# Shaping a nanobody interface against the protease Prp

The target was the ribosomal processing cysteine protease Prp from Eubacteriales: MICVRLYFKNYNLYRFRVEGHANYSRHGSDIVCAGVSTLVLTTINSIDAFLDETISINEQDEKKGIIDCTFLERENGVYNAQTTILLKSMVLGLESIEQKYGEYISIKKLKPKDFR

The starting binder was a nanobody (VHH): QLQLQESGPGLVKPSETLSLTCTVSGGSVGTLGYDDGWIRQPPGKGLEWIGHISFIGSPKYNPSLENRVTISVDTSKNQFSLKLSSVTAADTAVYYCARFDLEDEDDDGPSIDYRGQGTLVTVSS

Modelled complex:
């Protein structure tokens, strides 16, 4: 199962974590893994290539299927509108995959651990 | 100030469809990171989660109700709705529209951030 954690502050995404591997079932899990990987990496690469956004990679491990990144300006309450649209597009895509393949992907929407 | 207000018929005949609307003011339906939806409280019982819908219109439903329930969003009217088909007396309850909060990473399940005052719906001949 792929686990997606979306971290929000002031109605804005500032960090996400995607982790997990395809289940032993090759057809369903292969499609979901490919879709999630393409969606997430295209979003990161688009932000990095086209926008002035600082992306901090907290963890990345291709063998374990882990990517965890923080958008530092967004963590500090500075929200670029173009980055916001790209991240909304990513969340839309992830939720669309979950709706069709809900046994292979789970999405949680979280506040920060030290949120007060 | 965000406010949620339920509206719809208070009496529904058995086997028909219960239909309610929630009007949002002081905020917007389809806010990223929040889910909007419905809970109910049958007489003398606890709160039961019915379902909610994400900012893109992706619904999640209580498995005990999922074959009878539809939640939808109308962003142009700043409203979301509940339809519950094939109702019986067991569906008599106070119905609340609600906005669900973000989860704590260490806690299970979402909490309710805002809730309407509720509307009683009676299923009776």

The site combined a helical surface, including target V91, L92, E95 and E98, with strands and loops bearing F8, Y11 and the basic residues R5, K109, K111 and K113. The binder's CDR2 faced the helical surface, CDR3 ran along the strands, and CDR1 reached between the two. Numbering is sequential along each chain and follows no antibody scheme.

All structures were predicted, and the binding outcomes were computed from them rather than measured. Each trial edited the best design so far, called the reference, and only edits that improved on it were carried forward.

## The charged contacts and the helical surface

Trial 1 made D35G+E105L. Binder D35 had formed a salt bridge with target K109, while binder E105 had paired with target R5, hydrogen-bonded to Y7 and rested against L110 and K113. The edits were predicted to weaken binding, and the variant could not be placed reliably. Losing two acids opposite a basic surface was a likely cause, although their separate costs were unknown.

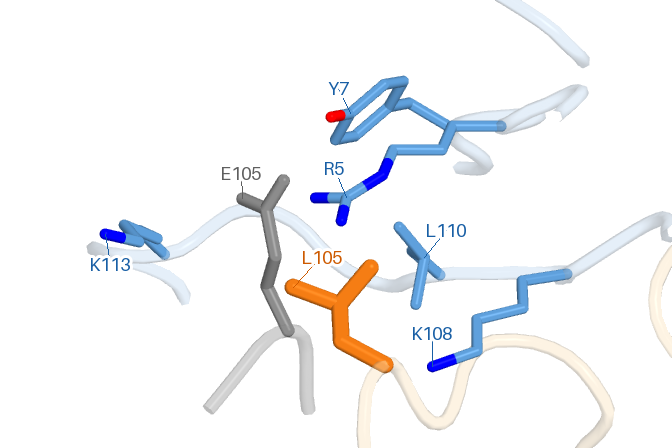
E105L is laid onto the reference's pose near target R5, Y7, L110 and K113, with the old side chain gray, the new one orange and target residues blue. Only one of the repeated predictions is pictured each time, with dashes for its possible hydrogen bonds; only those that persist from model to model count as bonds in the text.

In trial 2, S54K+I56V changed a serine that hydrogen-bonded to target E95 and an isoleucine that lay against target L92 and E95. This variant was predicted to bind worse. No dependable complex emerged. Lysine may have been too long for the serine's place despite the nearby acid, but either edit could have been responsible.

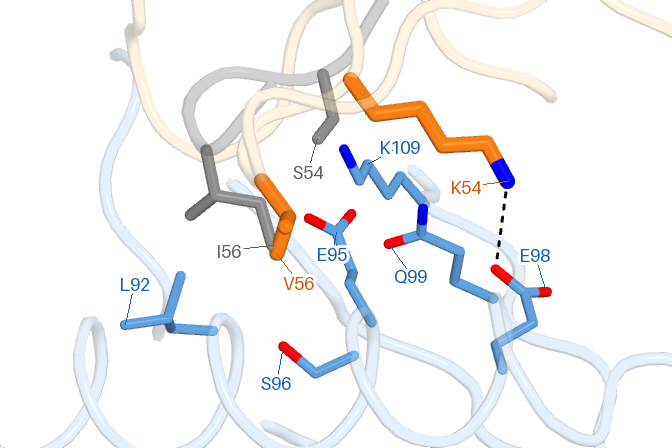
S54K+I56V is shown with target L92, E95, S96 and E98.

Trial 3 combined G33A+L102A. Binder G33 had only grazed target F8 and K109, whereas binder L102 had contacted target F8, K109, L110 and K111. Predicted binding stayed about the same. The new A33 met target F8 and Y11, and A102 lost F8, so a gain and a loss may have cancelled.

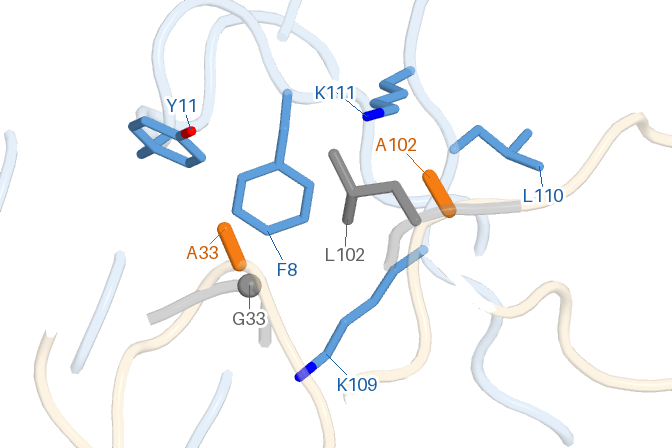
G33A+L102A is shown with target F8, Y11 and K109 to K111.

Trial 4, T31V+F55H, altered the binder residues touching target Y11 and V91, respectively. The pair was predicted to diminish binding and left the binding geometry uncertain. The more polar histidine may have suited target V91 poorly, though its effect was not isolated.

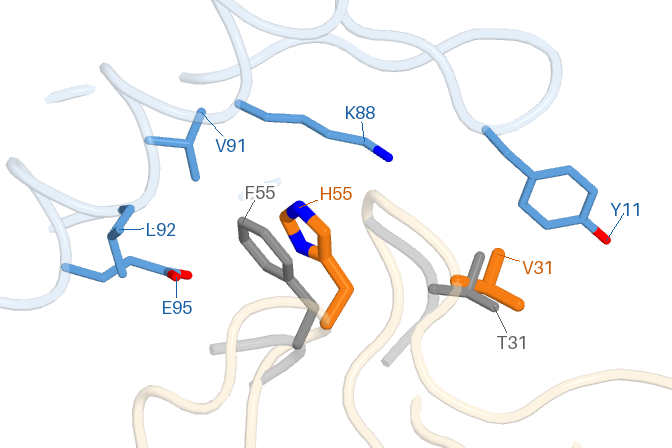
T31V+F55H is shown with target Y11, K88, V91 and L92.

## The margins of the site

Trial 5 introduced D106E, lengthening an acid that formed a salt bridge with target K113. The variant was predicted to bind about as well as the reference. Binder E106 found no lasting partner, suggesting that the bridge had contributed little.

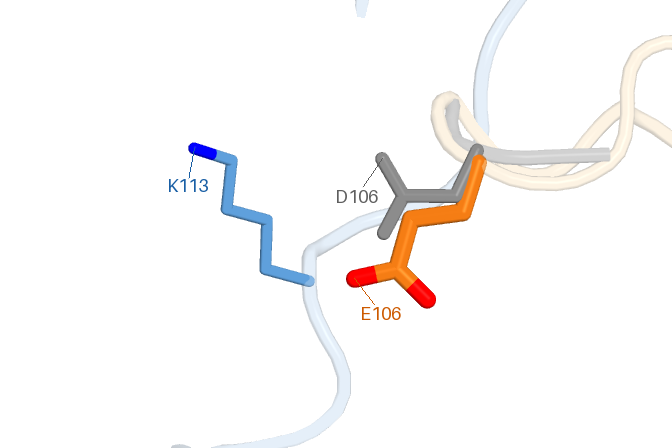
D106E is shown beside target K113.

In trial 6, P59A replaced a proline that just brushed target Q99. The edit was predicted to leave binding essentially unchanged. Alanine made no persistent contact, and there had apparently been little to lose.

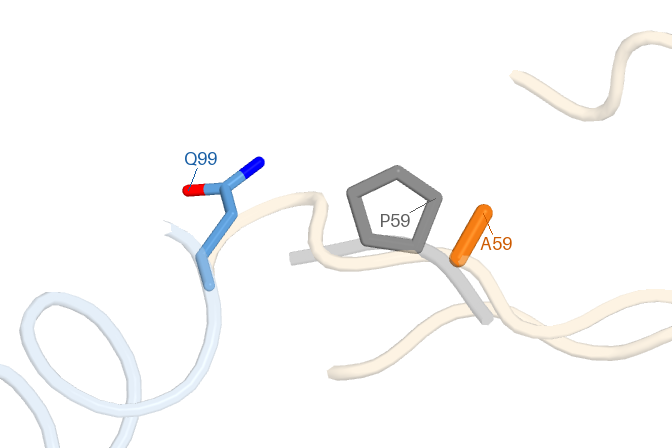
P59A is shown beside target Q99.

## The helix and the neighboring strands

Trial 7 tested S54Y, at the serine hydrogen-bonded to target E95. It was predicted to weaken binding, and no trustworthy pose resulted. Together with the lysine variant in trial 2, this suggested that position 54 had little room for a large side chain.

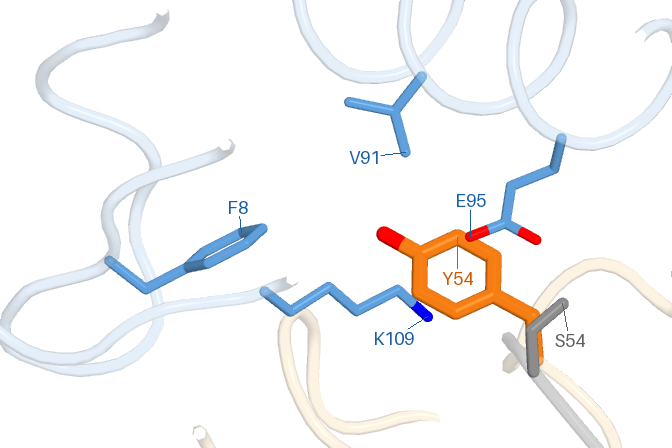
S54Y is shown with target F8, V91, E95 and K109.

Trial 8 made L32R, where leucine had nestled among target F8, K88 and V91. The arginine variant was predicted to bind worse and lacked a reliable placement. A positive charge probably fitted badly in a largely nonpolar patch bordered by lysine.

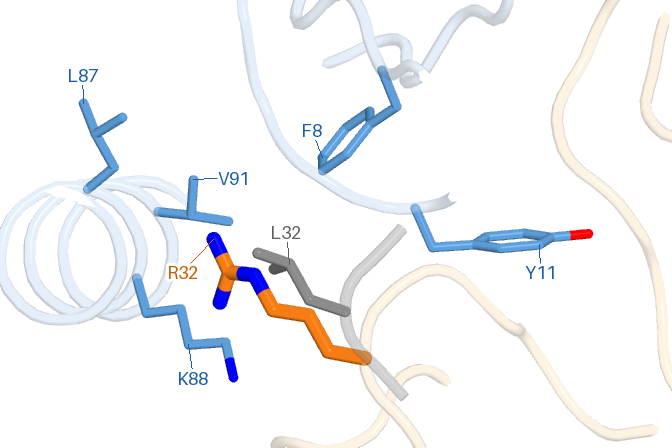
L32R is shown with target F8, Y11, K88 and V91.

In trial 9, S58N changed a serine in faint contact with target E95 and Q99. Predicted binding held level. Asparagine hydrogen-bonded to the backbone of target E95 and leaned on Q99, but these contacts may only have repaid the cost of displacing water.

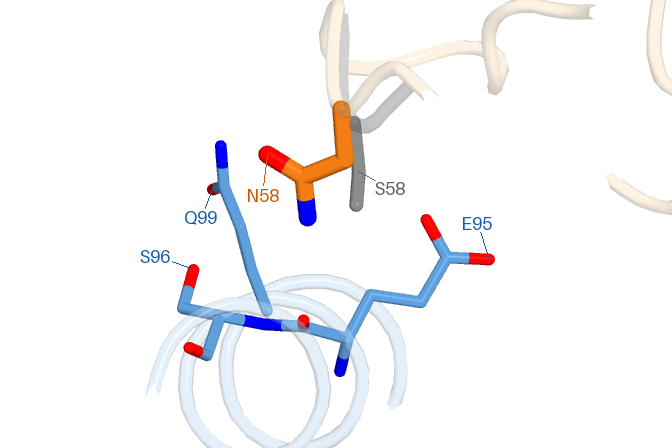
S58N is shown with target E95, S96 and Q99.

Trial 10 paired P59A+L102A, removing the proline near target Q99 and the leucine against target F8 and K109 to K111. The combination was predicted to bind much like the reference. Binder A102 retained target K109 and L110, while binder D101 gained a salt bridge with target K111. As in trial 3, leucine's full bulk seemed dispensable.

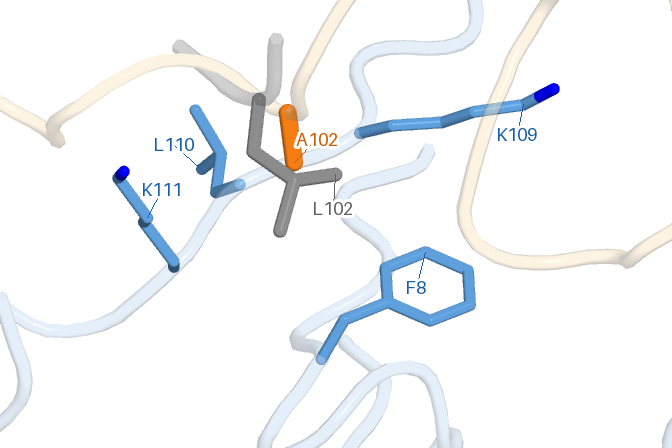
L102A is shown with target F8 and K109 to K111.

Trial 11 made E103Y+E105Y. Binder E103 had formed backbone-to-backbone hydrogen bonds with target K109 and K111, and binder E105 had engaged target R5, Y7, L110 and K113. The tyrosines were predicted to diminish binding, with no convincing complex to inspect. Like trial 1, this removed the acid facing target R5, a plausible shared cause, although neither trial changed it alone.

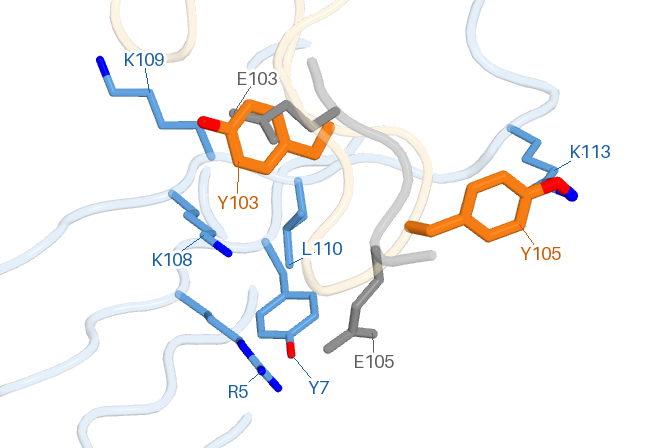
E103Y+E105Y is shown with target R5, Y7, K109, L110 and K113.

In trial 12, I56S replaced the isoleucine lying against target L92 and E95. This edit was predicted to boost binding greatly, and the variant became the reference. Serine still touched target L92 and added a hydrogen bond to E95. Elsewhere, binder P59 gained a backbone hydrogen bond to target Q99 and binder D101 a salt bridge with target K111, while binder T31 and E105 lost their packing against target Y11 and K113, respectively. A small hydroxyl-bearing side chain probably suited the target's carboxylate better than a branched hydrocarbon had.

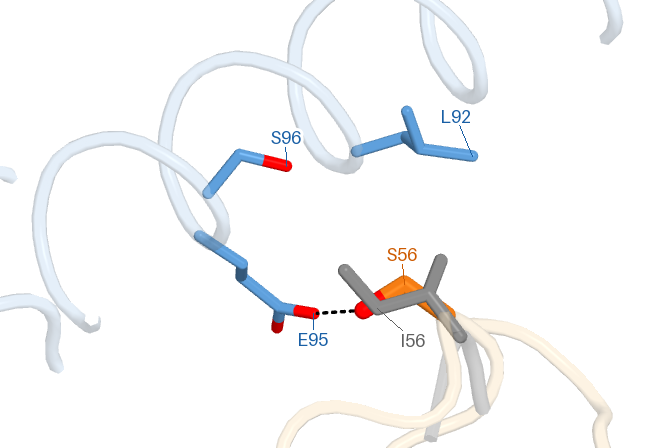
I56S is shown with target L92, E95 and S96.

## The aromatic patch and the strand edge

Trial 13 added D101A+L102F to the reference carrying I56S. Binder D101 had paired with target K111, and binder L102 had touched target F8 and K109 to K111. The edits were predicted to make little difference to binding. The salt bridge disappeared, while phenylalanine kept leucine's contacts and reached target Y11. The effects may have offset each other, or both may have been small.

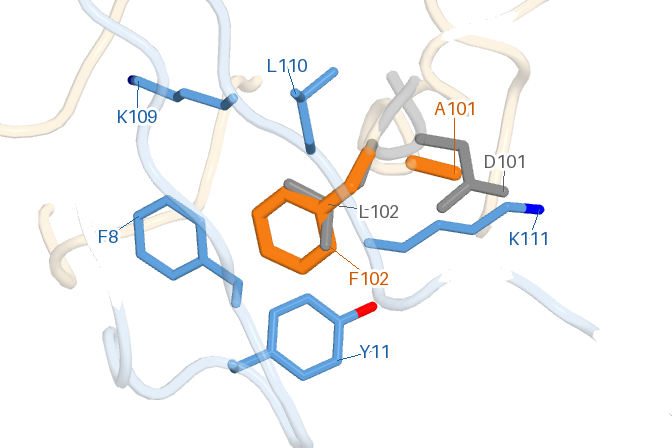
D101A+L102F is shown with target F8, Y11 and K109 to K111.

Trial 14, L32I, reshaped the side chain set among target F8, K88 and V91. Binding was predicted to remain about the same. Isoleucine kept those partners, which, alongside the arginine result, suggested that nonpolar character mattered more than exact branching.

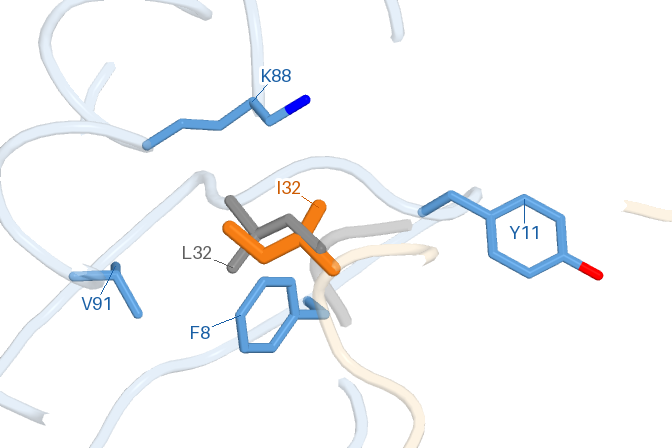
L32I is shown with target F8, Y11, K88 and V91.

Trial 15 made G33A alone, at a glycine that now skimmed target F8 and Y11. The edit was predicted to strengthen binding and joined I56S in the reference. Alanine settled against both rings, and binder L32 gained contact with target L13 and a backbone hydrogen bond to K109, although binder D101 lost its salt bridge. The methyl group probably filled a small gap and may have steadied the loop. In trial 3, the accompanying L102A or the absence of I56S may have masked this benefit.

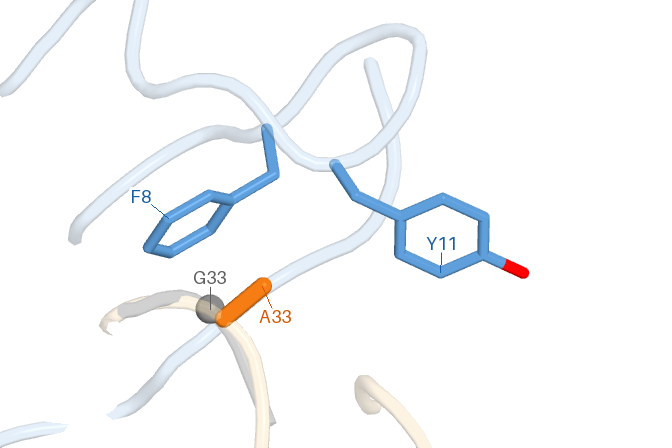
G33A is shown with target F8 and Y11.

In trial 16, Y34L+E103Q changed a tyrosine touching target Y11 and the glutamate whose backbone paired with target K109 and K111. The variant was predicted to bind better, and both edits were kept. Binder L34 still touched target Y11, while Q103 preserved the backbone bonds and added contact with target L110. Binder E105 shifted its packing from target Y7 to R5. A closer fit along the strand was one possible explanation, but neither edit could be credited alone.

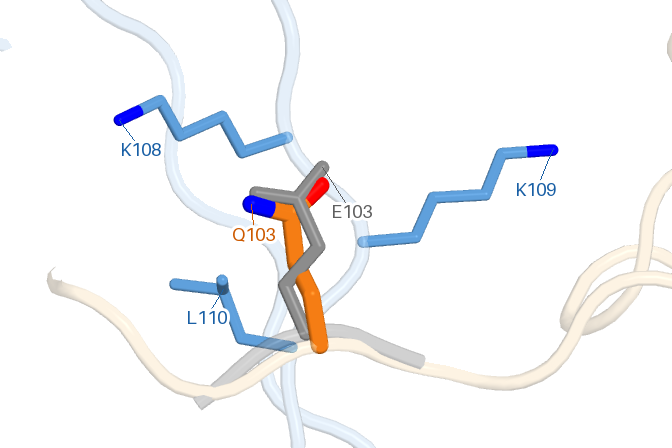
E103Q is shown with target K108, K109 and L110.

## The whole interface

The best design carried G33A+Y34L+I56S+E103Q and was predicted to bind far better than the start, with a confidently modelled interface: QLQLQESGPGLVKPSETLSLTCTVSGGSVGTLALDDGWIRQPPGKGLEWIGHISFSGSPKYNPSLENRVTISVDTSKNQFSLKLSSVTAADTAVYYCARFDLQDEDDDGPSIDYRGQGTLVTVSS

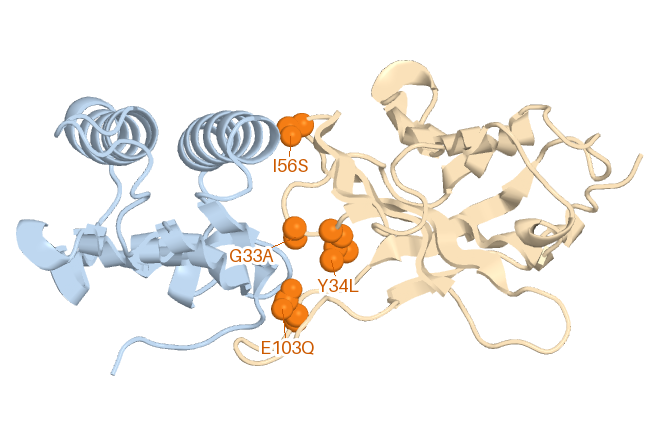
The final complex is shown with the target pale blue, the binder pale orange and the side chains of G33A+Y34L+I56S+E103Q as orange spheres.

Along the helix, the predictions favored small hydrogen-bond donors at binder positions 54 and 56, both facing target E95. Binder F55 supplied nonpolar contact beside them, and binder K60, never edited, paired with target E98. At the aromatic patch, they favored leucine or isoleucine at binder position 32 and alanine at 33, against target F8 and Y11.

Along the strands, the favored design paired the backbone of binder Q103 with target K109 and K111. It also kept acids at binder positions 35 and 105 opposite target K109 and R5, although these were tested only in paired edits. Binder positions 58, 59, 101, 102 and 106 tolerated the substitutions tried.

The predictions argued against arginine at binder position 32 and bulk at 54. Less directly, they also disfavored histidine at 55 and removal of the acids at 35 and 105.